# Fitting a minibinder to the PH domain of human FGD6

A surface that mixes oily side chains, an open strand edge and scattered charges poses a chemical problem. A binder has to cover the nonpolar patches while finding partners for the polar groups that it takes away from water. The target here, the PH domain of human FYVE, RhoGEF and PH domain-containing protein 6, presented such a surface.

Target sequence: VFLKEGILMKLSRKVMQPRMFFLFNDALLYTTPVQSGMYKLNNMLSLAGMKVRKPTQEAYQNELKIESVERSFILSASSATERDEWLEAISRAIE

Starting 74-residue binder: MDPLYARLLERALRAIRRYIAASGSKERAKGLLIPKRGGKPLTEEEAEEEDAQLERQIAERLARPPPPDDDDDD

Computed backbone of the complex, before any changes:
Amino acid sequence: VFLKEGILMKLSRKVMQPRMFFLFNDALLYTTPVQSGMYKLNNMLSLAGMKVRKPTQEAYQNELKIESVERSFILSASSATERDEWLEAISRAIE
Amino acid sequence: MDPLYARLLERALRAIRRYIAASGSKERAKGLLIPKRGGKPLTEEEAEEEDAQLERQIAERLARPPPPDDDDDD
């Protein structure tokens, strides 16, 4: 079941890069927007074992940290409201 | 959210999972193309065309697997 989508900045090898995220009830996908009006799949993460939280130290604004079995990374939203919406949505899907 | 686009996304997830299970590799799935929602709701015909396009991408990859893409973007 699809739950939420949106662009978030993702820290990847010291560079914040825009990614379109798709949240489902049991998975989180992220993709790279391309100029042809498509999204190119980067990864699909299972929500099993995933944790999400606000980082204690923020180098960027409106941060959210994803900790999954496979990958951990930092996201930055365009507003605190958007960050909190994602935190709530992902936390609820993990339950 | 456009309900046909949401359905397309849910089918895309299932198709991607099938491919990963069949190929044994998430890295081979990297680069699959998912359509962006435009400013208009999809028609049923458009949604079916996009479903078919994704299935065609997957079929091509099963027939000729790409090398794994182990980029730092994972």
């Amino acid at each position: 079941v699809f739950l939420k989508e949106g662009i978030l900045m993702k820290l990847s090898r010291k560079v914040m890069q825009p990614r379109m995220f798709f949240l489902f009830n049991d998975a989180l996908l992220y993709t790279t927007p391309v100029q042809s009006g498509m999204y190119k799949l980067n990864n699909m993460l299972s929500l099993a074992g995933m944790k999400v939280r606000k980082p204690t130290q923020e180098a960027y604004q409106n941060e959210l940290k994803i900790e999954s079995v496979e990958r951990s990374f930092i996201l930055s939203a365009s507003s605190a409201t958007e960050r909190d919406e994602w935190l709530e949505a992902i936390s609820r899907a993990i339950e | 959210m456009d309900p046909l686009y949401a359905r397309l996304l849910e089918r895309a997830l299932r198709a991607i999972r099938r491919y990963i299970a069949a190929s044994g590799s998430k890295e081979r799935a990297k680069g699959l193309l998912i359509p962006k929602r435009g400013g208009k709701p999809l028609t049923e015909e458009e949604a079916e065309e996009e479903d078919a396009q994704l299935e065609r991408q997957i079929a091509e990859r099963l027939a000729r697997p790409p090398p794994p893409d182990d980029d730092d973007d994972d």

All structures and effects on binding here are a prediction model's plausible guesses, not measurements.

In the starting design, the binder's first helix laid L9, L13 and I16 across a patch that included target F2, F22, F24, L41 and M44. Binder residues 31 to 36 paired backbones with the target strand running from G37 to L41, and an acidic tail reached toward target arginines. Each mutant was built on the current lead, the best design so far, and compared with it.

## The helix rim, the loop and the tail

The first mutant combined R to T at position 17 with R to P at position 37, and its predicted effect was negative. On the helix, binder R17 had formed a salt bridge with target D26 and leaned against target M44. The short, neutral threonine lost the bridge and only grazed M44, while the loop proline gave up a faint contact with target E5. Either edit could have been responsible.

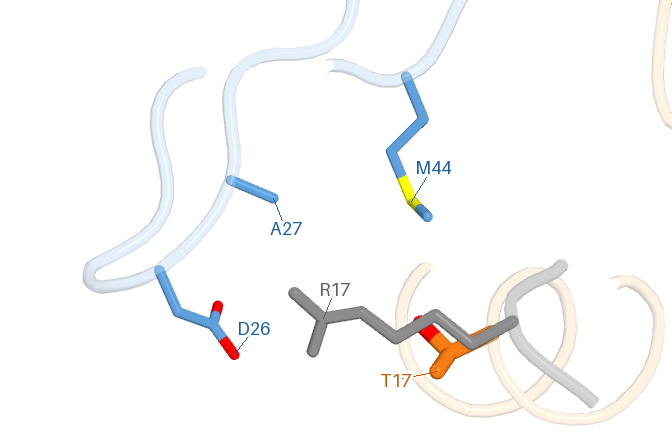
R to T at position 17, with the old side chain in gray, the new one in orange, and target D26, A27 and M44 in blue. In every panel, a dashed line is a polar contact in that particular model; the discussion ignores those that don't recur across predictions.

D to P at position 70 was predicted to be advantageous and became the current lead. Neither residue held a steady target contact, but farther along the tail, binder D71 gained a hydrogen bond to target Y30, and binder D73 a salt bridge with target K10. Proline restricts the backbone, so it may have helped position these acids.

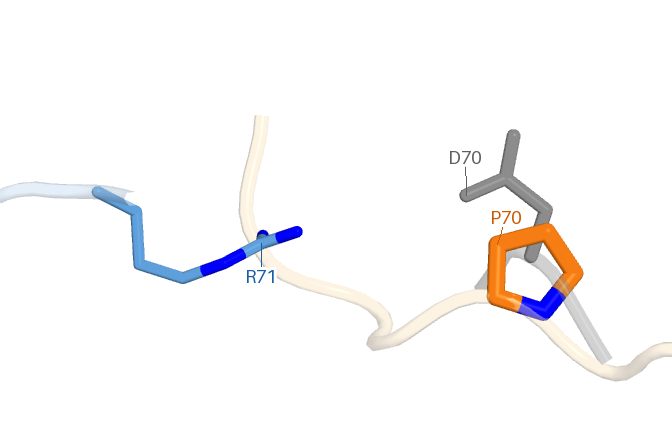
D to P at position 70, shown with target R71.

K to R at position 36 was expected to reduce affinity. This loop residue kept its backbone hydrogen bond to target G37 and added contact with target M38, which binder P35 lost. Since the charge was the same, the bulkier arginine tip may have disturbed the local fit.

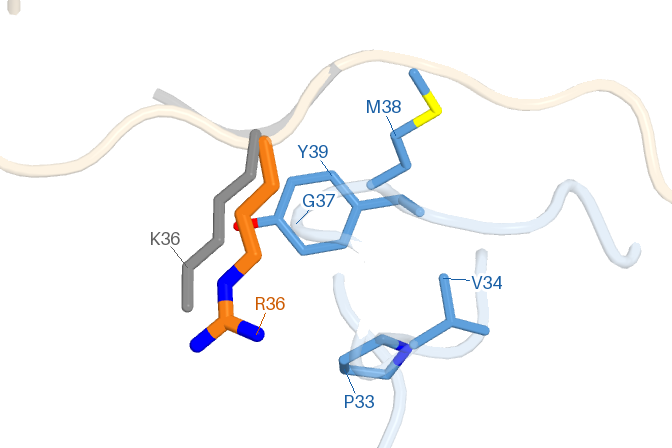
K to R at position 36, beside target G37, M38 and Y39.

## Along the first helix

Predicted binding improved with A to V at position 6 and E to N at position 10, and both were carried forward. Valine rested against target F2, which alanine had hardly reached. Asparagine kept the hydrogen bond to the F2 backbone but lost glutamate's packing against target F2 and F24. A larger nonpolar group, or less charge beside aromatic rings, could explain the gain.

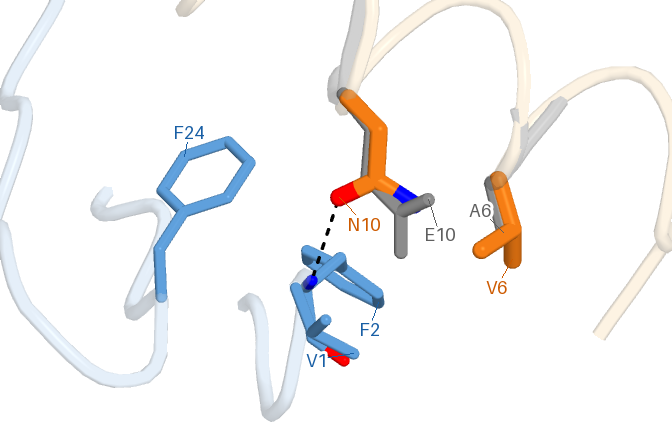
A to V at position 6 and E to N at position 10, with target V1, F2 and F24.

I to V at position 20 was predicted to be tolerated, with no real gain, and was not kept. Both side chains only brushed target M44, so trimming a methyl group presumably cost little.

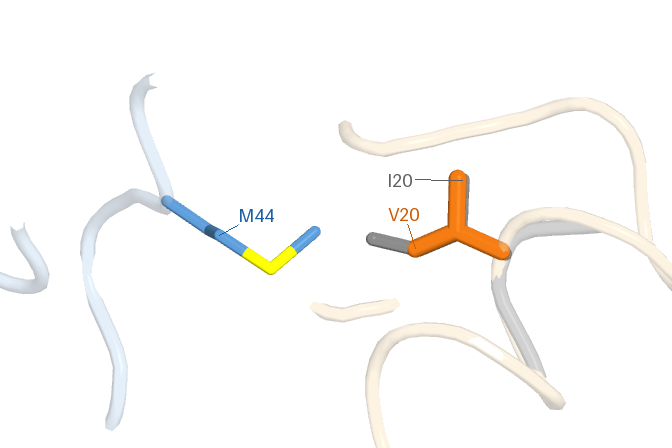
I to V at position 20, near target M44.

R to T at position 17, this time alone, left predicted binding about unchanged, and the current lead kept its arginine. The salt bridge with target D26 disappeared again, so it seemed dispensable. That cast suspicion on proline 37 in the first mutant, although the surrounding design had since changed.

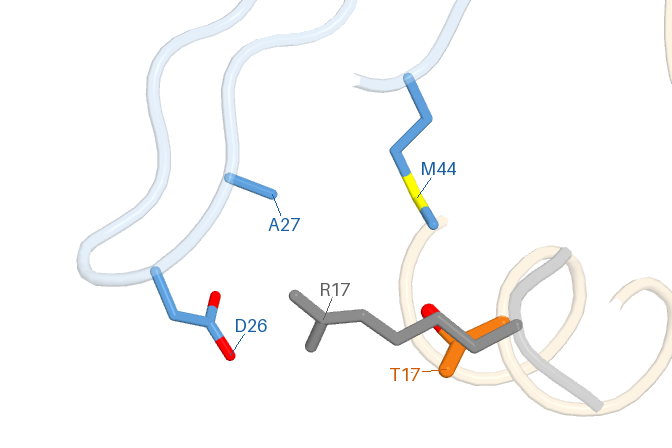
R to T at position 17, with target D26, A27 and M44.

Pairing I to Y at position 16 with D to A at position 71 was predicted to be damaging. Tyrosine still met target L41, but binder L32 lost its packing there. In the tail, alanine removed a charge, and the backbone hydrogen bond at that position moved from target R13 to R71. The ring may have crowded its site, or the missing acid may have mattered.

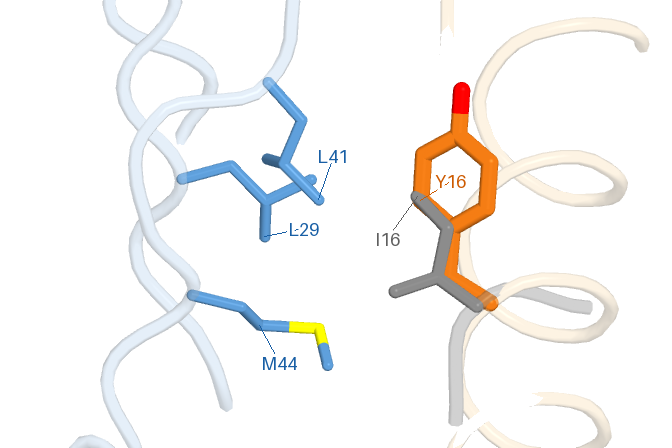
I to Y at position 16, among target L29, L41 and M44.

## The strand, its loop and the flanking contacts

R to K at position 37 was predicted to be harmless but no better, and was set aside. The arginine had by now formed a salt bridge with target E5, which lysine scarcely reached. New contacts from binder D71 to target Y30 and R71 may have offset that loss.

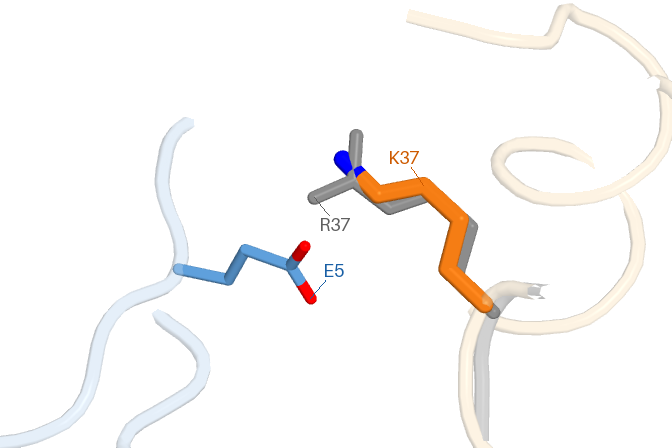
R to K at position 37, near target E5.

For R to H at position 17 together with K to I at position 36, the predicted effect was negative. Histidine stayed against target M44 without bridging to D26. Isoleucine reached target F22 and kept the backbone bond to G37, but no longer rested against that glycine. Because the D26 bridge had seemed expendable, position 36 was the likelier cause.

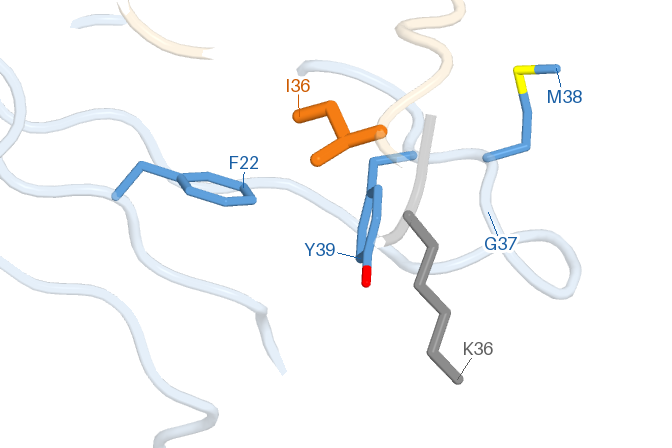
K to I at position 36, with target F22, G37, M38 and Y39.

A mutant with N to L at position 10 and D to Q at position 74 was predicted to be harmful. Leucine covered target V1, F2 and F24, but its side chain could not hydrogen-bond to the F2 backbone. Neutral glutamine exchanged a salt bridge with target R71 for glancing contacts. Either lost polar interaction might have outweighed the added packing.

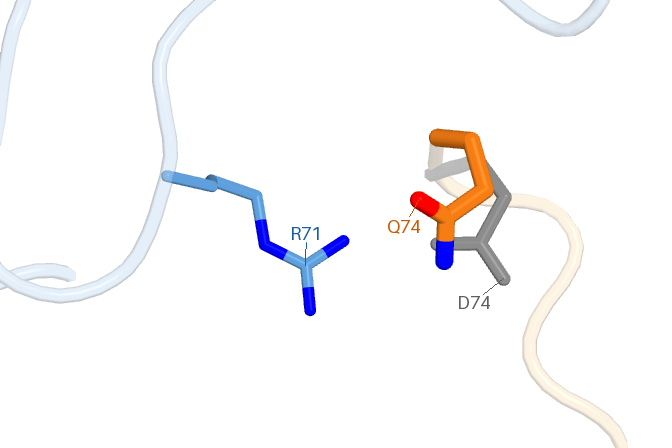
D to Q at position 74, near target R71.

L to W at position 33 with I to V at position 34 reduced predicted binding. Tryptophan lay against target M38 and K40, as leucine had, and valine added contacts with target F22, T31 and Y39. However, binder K36 lost its backbone bond to target G37, suggesting that the new side chains strained the strand pairing.

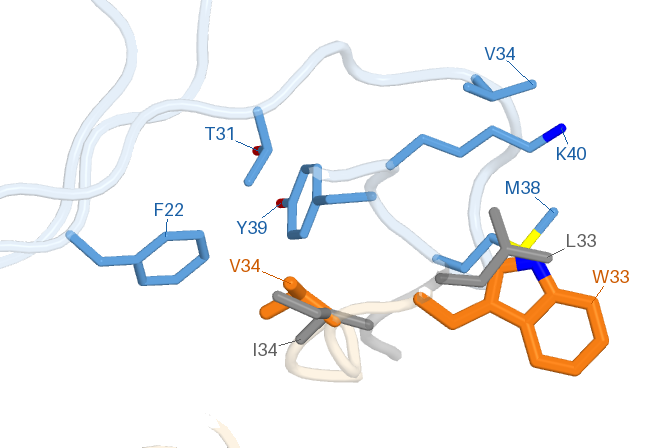
L to W at position 33 and I to V at position 34, with target F22, T31, M38, Y39 and K40.

Together, N to K at position 10 and K to L at position 36 were expected to reduce affinity. The new lysine made no lasting contact, forfeiting the bond to target F2. Leucine reached target F22, like isoleucine before it, and binder R37 lost its bridge to target E5. Extra nonpolar contact at position 36 again came without a net benefit, though neither edit was isolated.

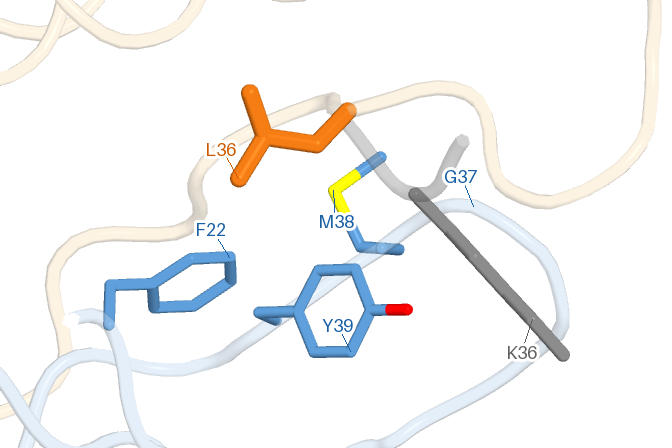
K to L at position 36, with target F22, G37, M38 and Y39.

## The helix face and the acidic tail

L to H at position 13 with D to P at position 72 was predicted to be helpful, and this mutant became the current lead. Histidine gave up leucine's contacts with target A27 and M44 but stayed against F24 and hydrogen-bonded to D26, a plausible fit for a polar ring between an aromatic and an acid. Where aspartate had made only loose contacts, the proline backbone bonded to target R71, and binder D71 and D73 gained salt bridges with target R13. Either region could have supplied the improvement.

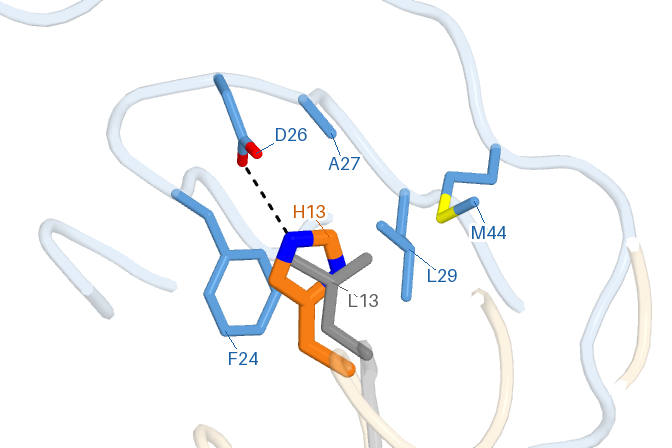
L to H at position 13, with target F24, D26, A27, L29 and M44.

Predicted binding was reduced by E to D at position 48 combined with D to P at position 71. Position 48, on the second helix, had no stable target contact in either form. Proline removed the salt bridge from position 71 to target R13, and binder D73 lost its own bridge there, making the tail the more probable cause.

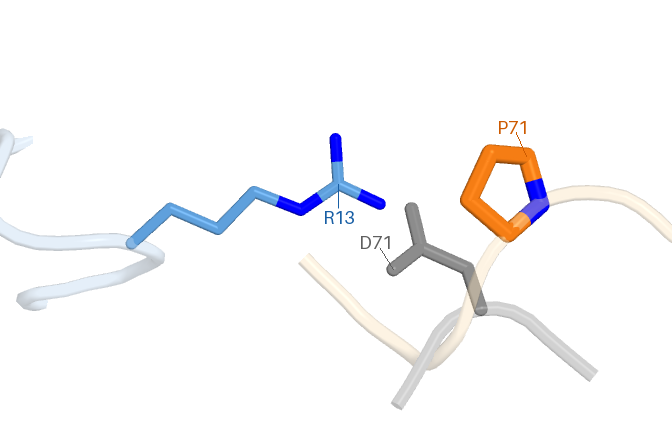
D to P at position 71, near target R13.

L to M at position 9 with I to V at position 20 was predicted to be severely damaging. Methionine touched target F2, F22 and F24, just as leucine had, and valine still skimmed target M44. Nearby contacts shifted: binder Y5 met target F2 and E5, while binder M1, N10 and P35 lost packing against target E5, F2 and M38, respectively. Valine had been tolerated earlier, which pointed to methionine.

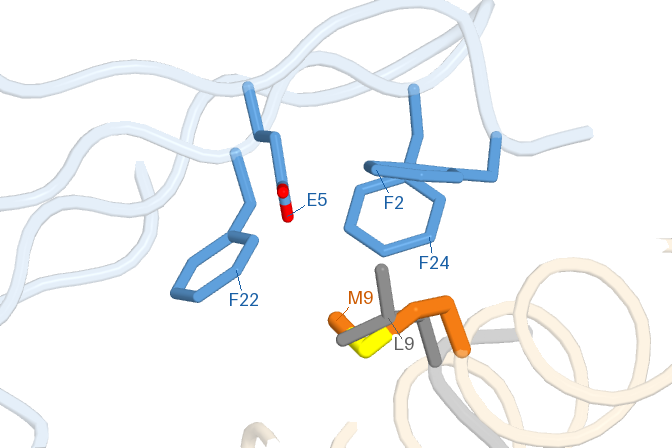
L to M at position 9, with target F2, E5, F22 and F24.

With L to M at position 9 and D to P at position 71, the predicted effect was strongly negative. The same shifts appeared, and proline again lost the bridge to target R13. The earlier mutant carrying that proline had suffered less, so methionine was the main suspect. Branched leucine may fill the aromatic cluster better than a longer, flexible chain.

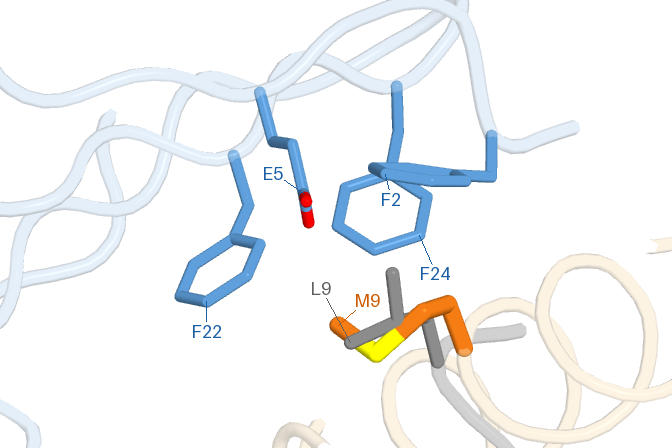
L to M at position 9, shown among target F2, E5, F22 and F24.

## What this target wants from a binder

The best design carried A to V at position 6, E to N at position 10, L to H at position 13, and D to P at positions 70 and 72. Its predicted binding was greatly improved over the start, and its interface was modelled with confidence.

Final sequence: MDPLYVRLLNRAHRAIRRYIAASGSKERAKGLLIPKRGGKPLTEEEAEEEDAQLERQIAERLARPPPPDPDPDD

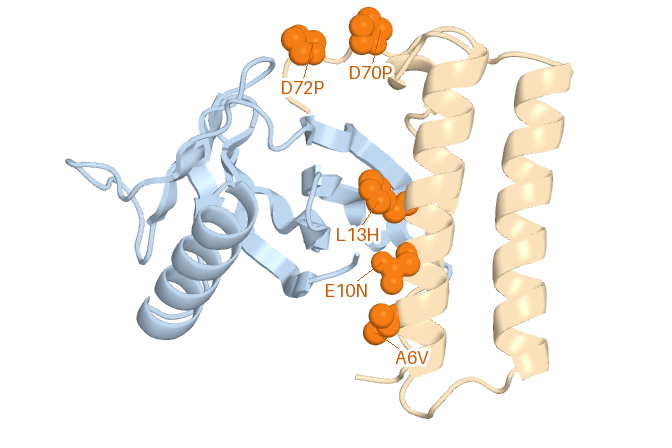
The whole final complex, with the target in pale blue, the binder in pale orange and the side chains that differ from the start as orange spheres.

On the binder's helix, the predictions favored leucine at position 9 against target F2, F22 and F24, with compact nonpolar residues at 6 and 16. They also favored hydrogen-bonding side chains at that patch's borders: asparagine at 10 for the target F2 backbone and histidine at 13 for target D26. These preferences all came from paired edits, so individual credit remained uncertain. Positions 17, 20 and 37 tolerated threonine, valine and lysine, respectively.

Elsewhere, the predictions favored intact backbone pairing with target G37, Y39 and L41, keeping binder L33, I34 and K36. The preferred tail had prolines at 70 and 72 and aspartates at 71, 73 and 74, near target K10, R13 and R71. The changes to avoid, by these predictions, were methionine at 9 above all, followed by large rings at 16 or 33, replacement of lysine 36, and loss of the hydrogen bond at 10 or the acids at 71 and 74.